Student: The target is an isochorismatase: MPAKNADLHGSAPDKCEVALLIIDMINDLEFPEGEMILPQALKVAKRIAALKARSVEAGVPVIYVNDNFGRWRSDFSAQVDHCLHDGVRGEKLTELLQPGTDDYFVLKPKHSGLYSTSLELLLDYLQARTLILTGIAGNICVLFTANDAYQRDFHLLVPADCTASNTCAENEAALEQMKLVLKADTRAAAEIELPRPGATGTKAQHRGSSGLVAGNCLLSQRDNGM

The starting nanobody is: QLQLVESGGGLVQPGGSLRLSCEASGFSVSDFTPAWYRQAPGKQRELVAFILDGGQTVYADSVKGRFTISRDNAKNTVYLQMNSLRPEDTAIYYCAKHEHYSGSRSTVYWGKGTPVTVSS

The predicted pose of the binder on its target:
Amino acid sequence: MPAKNADLHGSAPDKCEVALLIIDMINDLEFPEGEMILPQALKVAKRIAALKARSVEAGVPVIYVNDNFGRWRSDFSAQVDHCLHDGVRGEKLTELLQPGTDDYFVLKPKHSGLYSTSLELLLDYLQARTLILTGIAGNICVLFTANDAYQRDFHLLVPADCTASNTCAENEAALEQMKLVLKADTRAAAEIELPRPGATGTKAQHRGSSGLVAGNCLLSQRDNGM
Amino acid sequence: QLQLVESGGGLVQPGGSLRLSCEASGFSVSDFTPAWYRQAPGKQRELVAFILDGGQTVYADSVKGRFTISRDNAKNTVYLQMNSLRPEDTAIYYCAKHEHYSGSRSTVYWGKGTPVTVSS
């Protein structure tokens, strides 16, 4: 089993059938709709952070796929620094999800992480066949990345509690589209079984029917008595 | 016309260094993911190094810490600095450009290759 060089790459193996994508969470949210998405984005950032911690423990590579906003075309570190230290709306997202030394990052010019980027080569290098897609916005960058991944024959896990859109309704519609049309598994992040070599016997990597979790979108609950 | 021209290969002693160059013409390097591959006699071609969007470099485990990929966009050129060379690094080295493609799949463009021999 190859080991990473401690100077450059940390101690985890590179290759894994599963990769975790964190889409547009390193984000200053200074665009006009940023106030709308922030409460939901904070909710899912906590869920993504927990999933990331499990992924790192399991040796699942973590890839930040982030809009460059036309400003950080070659310097993701400058983007992270801006989000942490310049007093921006999205600071807490970056605090919760700071990239580690072993994480990968890909800057994208458009909505899809697979459009006009090096992501496809990275995923091929990692030997990934299943993608766990998380981040914002569920109905935009997550959906468009999912569509491009589906066209490339990736299997998709899109945990329902790890995406956010400007509204709960938009996010739920996007998740339903991905589930029905892109065959995405939208179970909650805690229900995802991550790969661990040597423990594959009776373990099922896919469990049950849909386990859609609507913890951050409870329209029927919010309408009661309000 | 799309061309990739590698140079800098040759014979070198174990522990030595070489710098490979790959000059691209007929396209912009910003539309491609630059990569180096190698093929040893009797083996399949393998990925050695590539540059992600945003500048992060990625290396095969067998060359980490010894090889460095870089690019100079003004010269439309990609480099592979190879240090601490070992006999098992003997191969034909290929420059490759992975075309960024909208829609479905990328295309890989290959150079002709430059031979590298590491022996005493």

How does it sit?

Tutor: The structures and binding effects here all come from computation, not experiment. Numbering runs sequentially along each chain, not by an antibody scheme. The binder's CDR2 lays F50, L52 and V58 across a hydrophobic patch formed by target Y104, V106, L121, L122 and Y125. CDR1 meets target S118 and L121, while CDR3 reaches target Y115 to T117 and R152.

Student: With that as the baseline, what does H100E/Y101S/G103D do?

Tutor: In CDR3, H100 rests against target S116 and T117 and hydrogen-bonds to the S116 backbone, while binder Y101 and G103 only graze the target. Computed binding is about unchanged. E100 keeps just the S116 packing, and the other two make no lasting contact, suggesting that the hydrogen bond is dispensable.

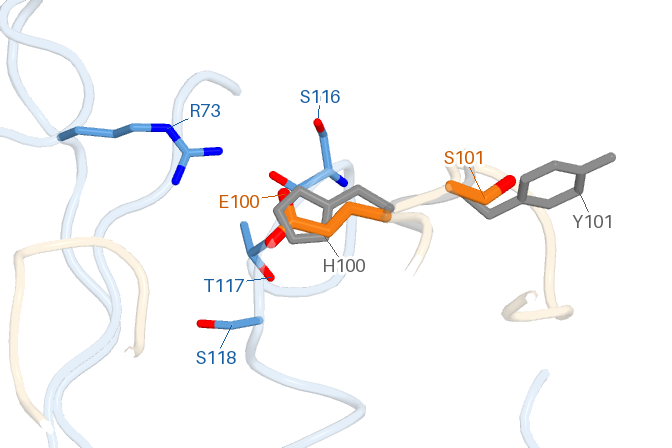
H100E and Y101S near target S116 and T117, with old side chains gray, new ones orange and target residues blue. Here and below, any dashes link polar atoms that lie close in one sampled model; the text follows the consensus of the predictions, so the two can differ.

Student: And T33S/H100L/S104W?

Tutor: Besides H100, this changes CDR1's T33, which lies against target S118 and L121, and CDR3's S104, whose backbone hydrogen-bonds to target R152. The candidate scores far below the baseline. It has no reliable placement, and no single substitution can be blamed.

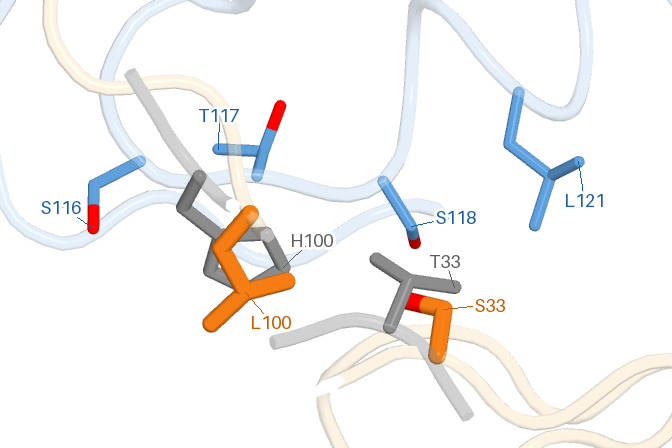
H100L and T33S near target S116, T117, S118 and L121.

Student: What about D53Y alone?

Tutor: D53, in CDR2, touches target T117 and hydrogen-bonds with both the side chain and backbone of target S118. Computed binding goes down sharply, and the nanobody's position becomes uncertain. A bulky ring probably cannot fit where the short, polar aspartate sits.

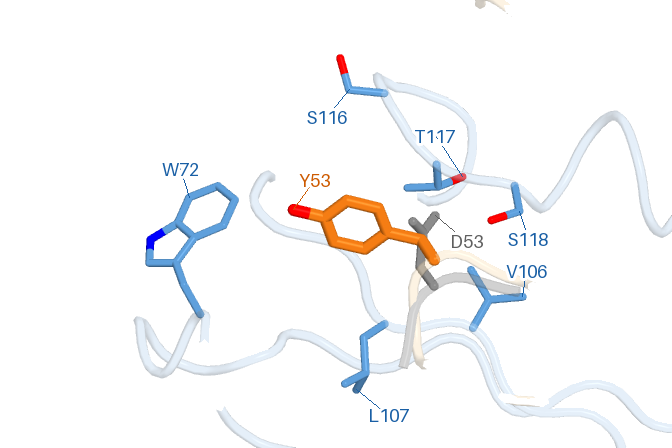
D53Y near target L107, T117 and S118.

Student: How does L52E/D53Q/G103Q fare?

Tutor: Binder L52 covers target V106 and L122, next to D53's hydrogen bonds, and G103 brushes target R152. This is a far poorer predicted binder, with no dependable pose. Putting charge on a hydrophobic patch and lengthening residue 53 could both contribute.

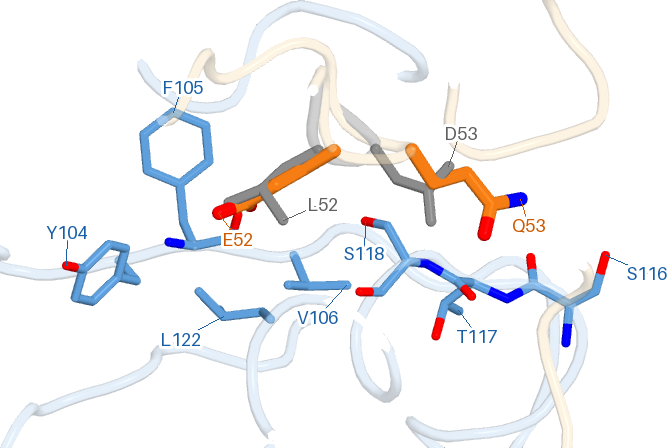
L52E and D53Q laid onto the baseline pose, near target V106, S118 and L122.

Student: What happens with I51W/D53K/S102I?

Tutor: CDR2's I51 skims target S118, which is D53's partner, and CDR3's S102 leans on target Y115. The candidate is predicted to bind much more weakly, and its contacts cannot be trusted. The long lysine may fit poorly, though its effect is not isolated.

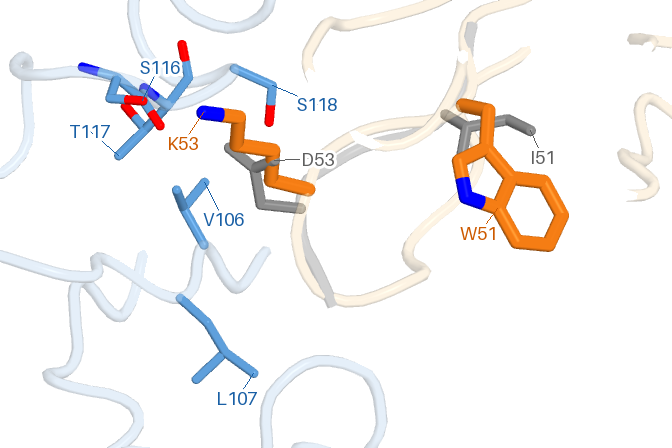
D53K and I51W laid onto the baseline pose, near target T117 and S118.

Student: And S106Q?

Tutor: S106, in CDR3, only just reaches target E120. The candidate scores about level with the baseline. The glutamine finds no steady partner, so this position seems to contribute little.

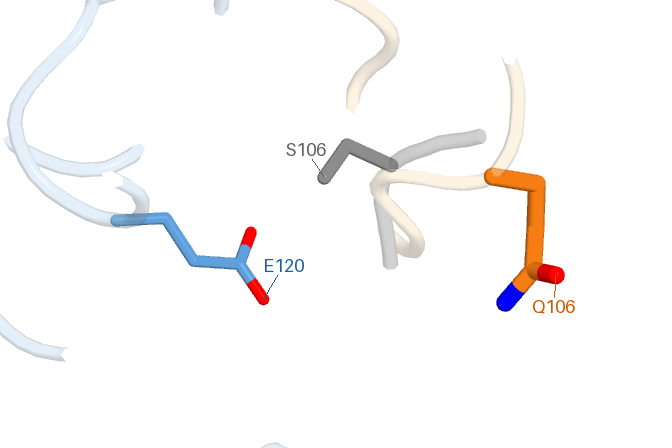
S106Q near target E120.

Student: What does T33D/I51R/G103P give?

Tutor: Binder T33 sits against target S118 and L121, while I51 and G103 have glancing contacts with target S118 and R152, respectively. Computed binding goes down steeply, leaving no convincing pose. A charge beside target L121 or a proline constraining CDR3 might be responsible, as might the new arginine.

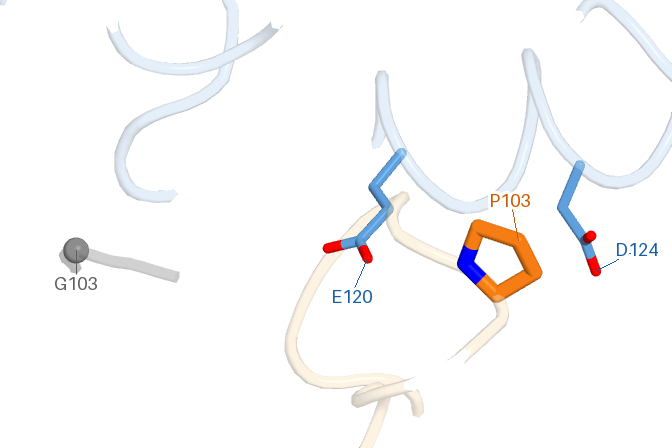
G103P laid onto the baseline pose, near target E120 and D124.

Student: What about S102P?

Tutor: Binder S102 contacts target Y115. With proline there, the nanobody is expected to be a weaker binder, and its placement is unclear. Proline restricts the backbone and removes its amide hydrogen, which may disturb the shape of CDR3.

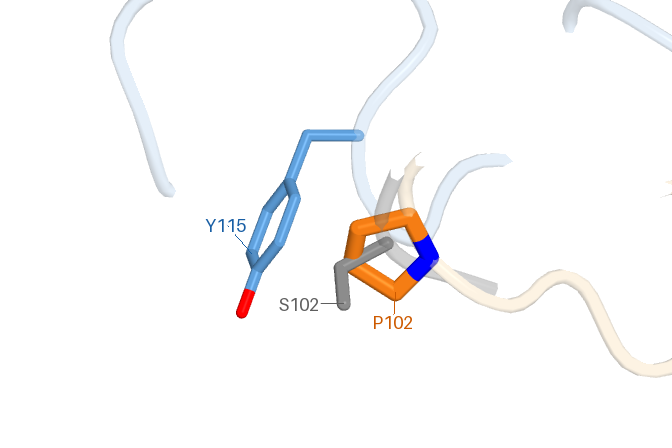
S102P near target Y115.

Student: And Y59F?

Tutor: Y59, in CDR2, hydrogen-bonds to target Y125 through its own backbone. Predicted binding stays about the same. F59 keeps that bond, which needs no side-chain hydroxyl from the binder, although binder L52 loses touch with target V106.

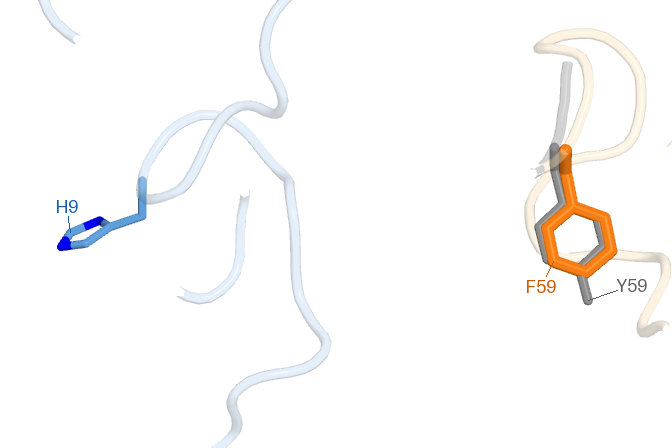
Y59F near target H9.

Student: How does F50I/H98M/G103I compare?

Tutor: Binder F50 spreads its ring over target L121, L122 and Y125. In CDR3, H98 also presses on target L121, and G103 brushes target R152. The candidate scores far below the baseline, without a trustworthy placement. Isoleucine may cover the hydrophobic patch less well than the flat ring, but the other two substitutions could matter as much.

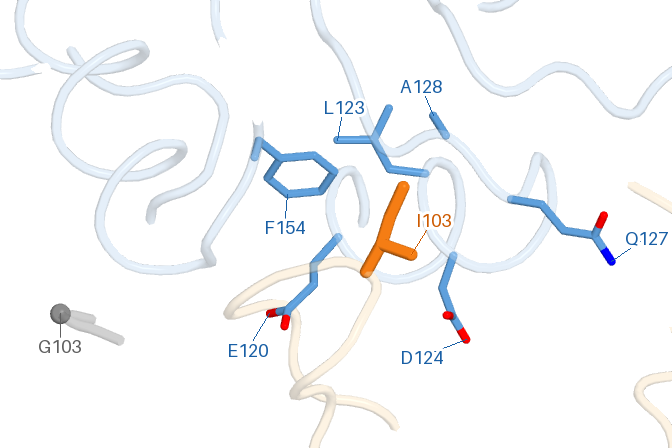
G103I laid onto the baseline pose, near target E120, L123 and D124.

Student: What about Y59L?

Tutor: This replaces the whole ring of the residue whose backbone bonds to target Y125. Computed binding goes up, and the candidate becomes the baseline. L59 only grazes target Y125, so its contacts do not explain the gain.

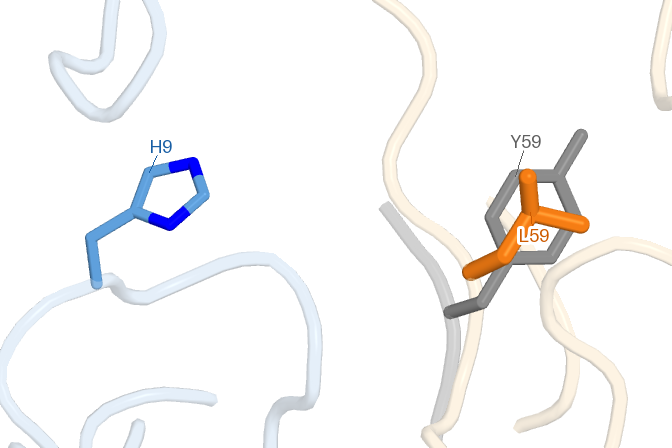
Y59L near target H9.

Student: On that baseline, what does T33N/D53L/Q56I do?

Tutor: Binder T33 still meets target S118 and L121. D53 keeps its contacts with target T117 and S118, and now also touches target L107, with a hydrogen bond between their backbones. CDR2's Q56 lies along target Y104 and F105 and hydrogen-bonds to the backbone of target D103 and F105. The candidate is expected to be a much weaker binder, and its pose is unresolved. Leucine and isoleucine side chains cannot form hydrogen bonds, a plausible cost, though T33N may contribute too.

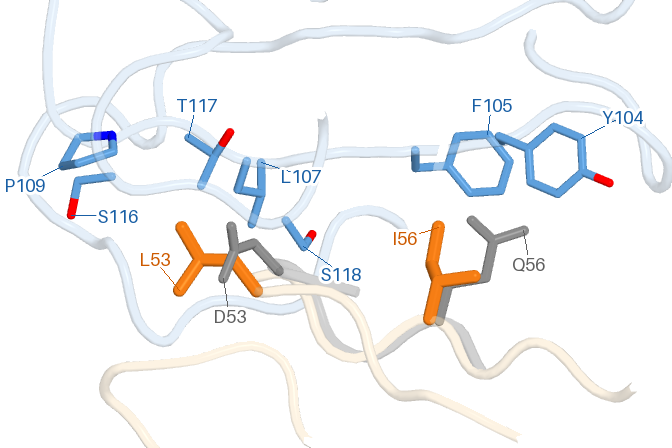
D53L and Q56I laid onto the baseline pose, near target Y104, F105, L107 and S118.

Student: And Y101N?

Tutor: In the current baseline, the backbone of CDR3's Y101 hydrogen-bonds to that of target S116. The candidate is predicted to bind more tightly and takes over as the baseline, keeping Y59L. N101 has only light contacts with target L114, S116, E120 and R152. A smaller polar residue may suit this largely polar spot, but no firm new contact accounts for the gain.

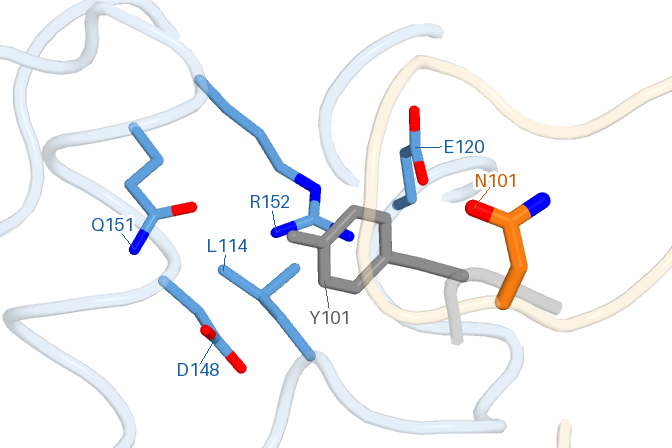
Y101N near target L114, E120 and R152.

Student: What happens with D53N/G54H/G55E?

Tutor: Binder D53 holds its network with target L107, T117 and S118. Its CDR2 neighbors G54 and G55 skim target S74, and G54 also brushes target D75, F76 and L107. The candidate is a better predicted binder, so all three substitutions join the baseline. The pose shifts, and N53 now hydrogen-bonds to the backbone of target F105. H54 bonds to the backbone of target S74 and rests against target D75. E55 lies against target S77, bonding to its side chain and to the backbone of target F76 and S77. These added contacts may outweigh the repulsion between E55 and nearby target D75, but none of the substitutions can be credited separately.

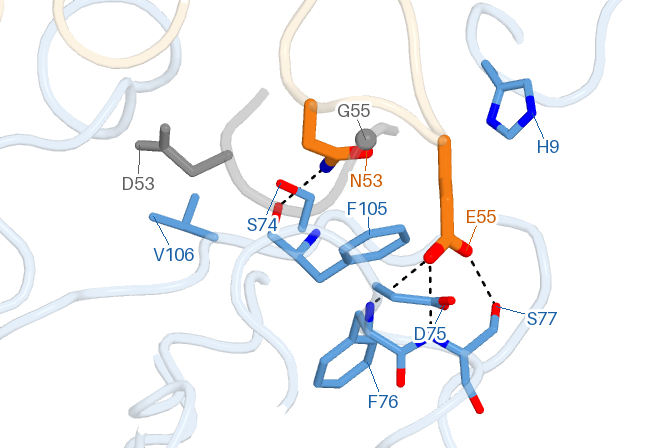
D53N and G55E near target S74, D75, F76, S77 and F105.

Student: How does F50M/N53W/R105D fare?

Tutor: Binder F50 covers target L121, L122 and Y125, N53 bonds to the backbone of target F105, and CDR3's R105 forms a salt bridge with target E120. Computed binding goes down greatly, with no credible pose. The candidate removes a ring from the patch, adds bulk at 53 and sets a negative charge by target E120, any of which could be costly.

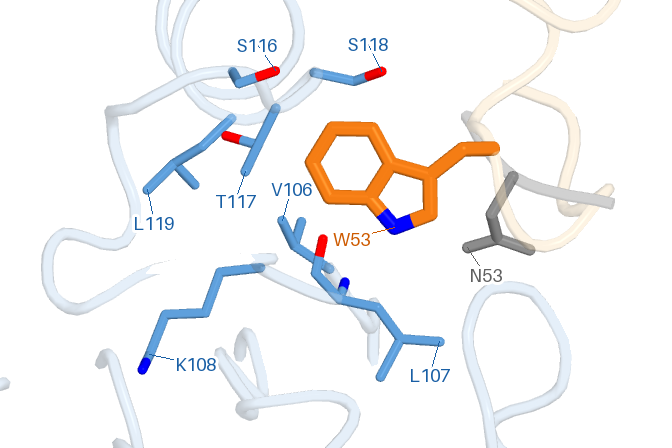
N53W laid onto the baseline pose, near target V106, L107, T117 and S118.

Student: And F50M/E55D/S104G?

Tutor: Along with F50 on the hydrophobic patch, this changes binder E55, which bonds to target F76 and S77, and binder S104, whose backbone bonds to target R152. It is a far poorer predicted binder, and its placement is doubtful. Every candidate lacking F50 scores far below its baseline, which suggests the ring matters, though it never changes alone. The shorter aspartate might also fall short of target S77, and glycine might loosen CDR3.

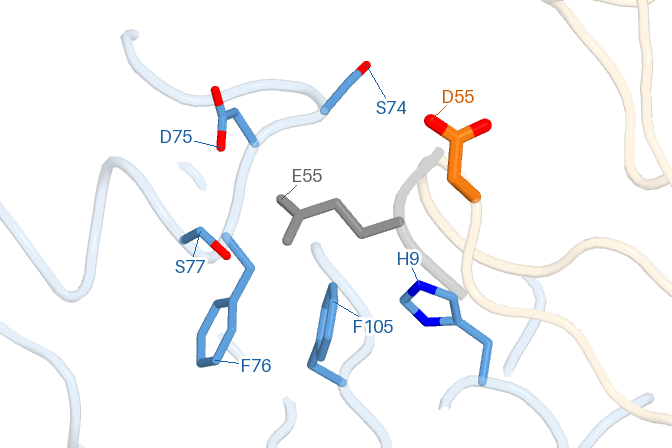
E55D laid onto the baseline pose, near target D75, F76 and S77.

Student: Which design comes out best overall?

Tutor: The one carrying D53N/G54H/G55E/Y59L/Y101N: QLQLVESGGGLVQPGGSLRLSCEASGFSVSDFTPAWYRQAPGKQRELVAFILNHEQTVLADSVKGRFTISRDNAKNTVYLQMNSLRPEDTAIYYCAKHEHNSGSRSTVYWGKGTPVTVSS

It scores far above the starting design, with moderate confidence in its predicted interface.

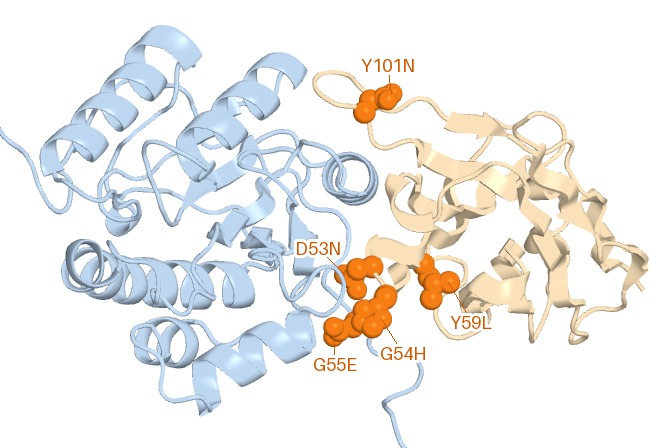
The whole final complex, with the target pale blue, the binder pale orange and side chains that differ from the start as orange spheres.

Student: So what does this target want from a binder?

Tutor: The predictions favor a hydrophobic center, with binder L47, F50, L52 and V58 covering target Y104, L121, L122 and Y125, and probably an aromatic ring at 50. Around it they favor polar partners: binder T33 for target S118, Q56 for the backbone of target D103 and F105, and H54 and E55, introduced together with N53, for target S74 to S77. Binder position 53 appears to need a short polar side chain, aspartate or asparagine. Every candidate with a larger or hydrophobic residue there scores far lower, although only tyrosine is tried alone.

Leucine at binder position 59 and asparagine at 101 each score above tyrosine, for reasons the contacts leave open. In CDR3, the best design keeps the S104 backbone bond to target R152 and a positive R105 against target E120. The predictions argue against proline at binder position 102 and bulk at 53 and, less directly, against putting charge on the hydrophobic patch or removing the F50 ring that covers it.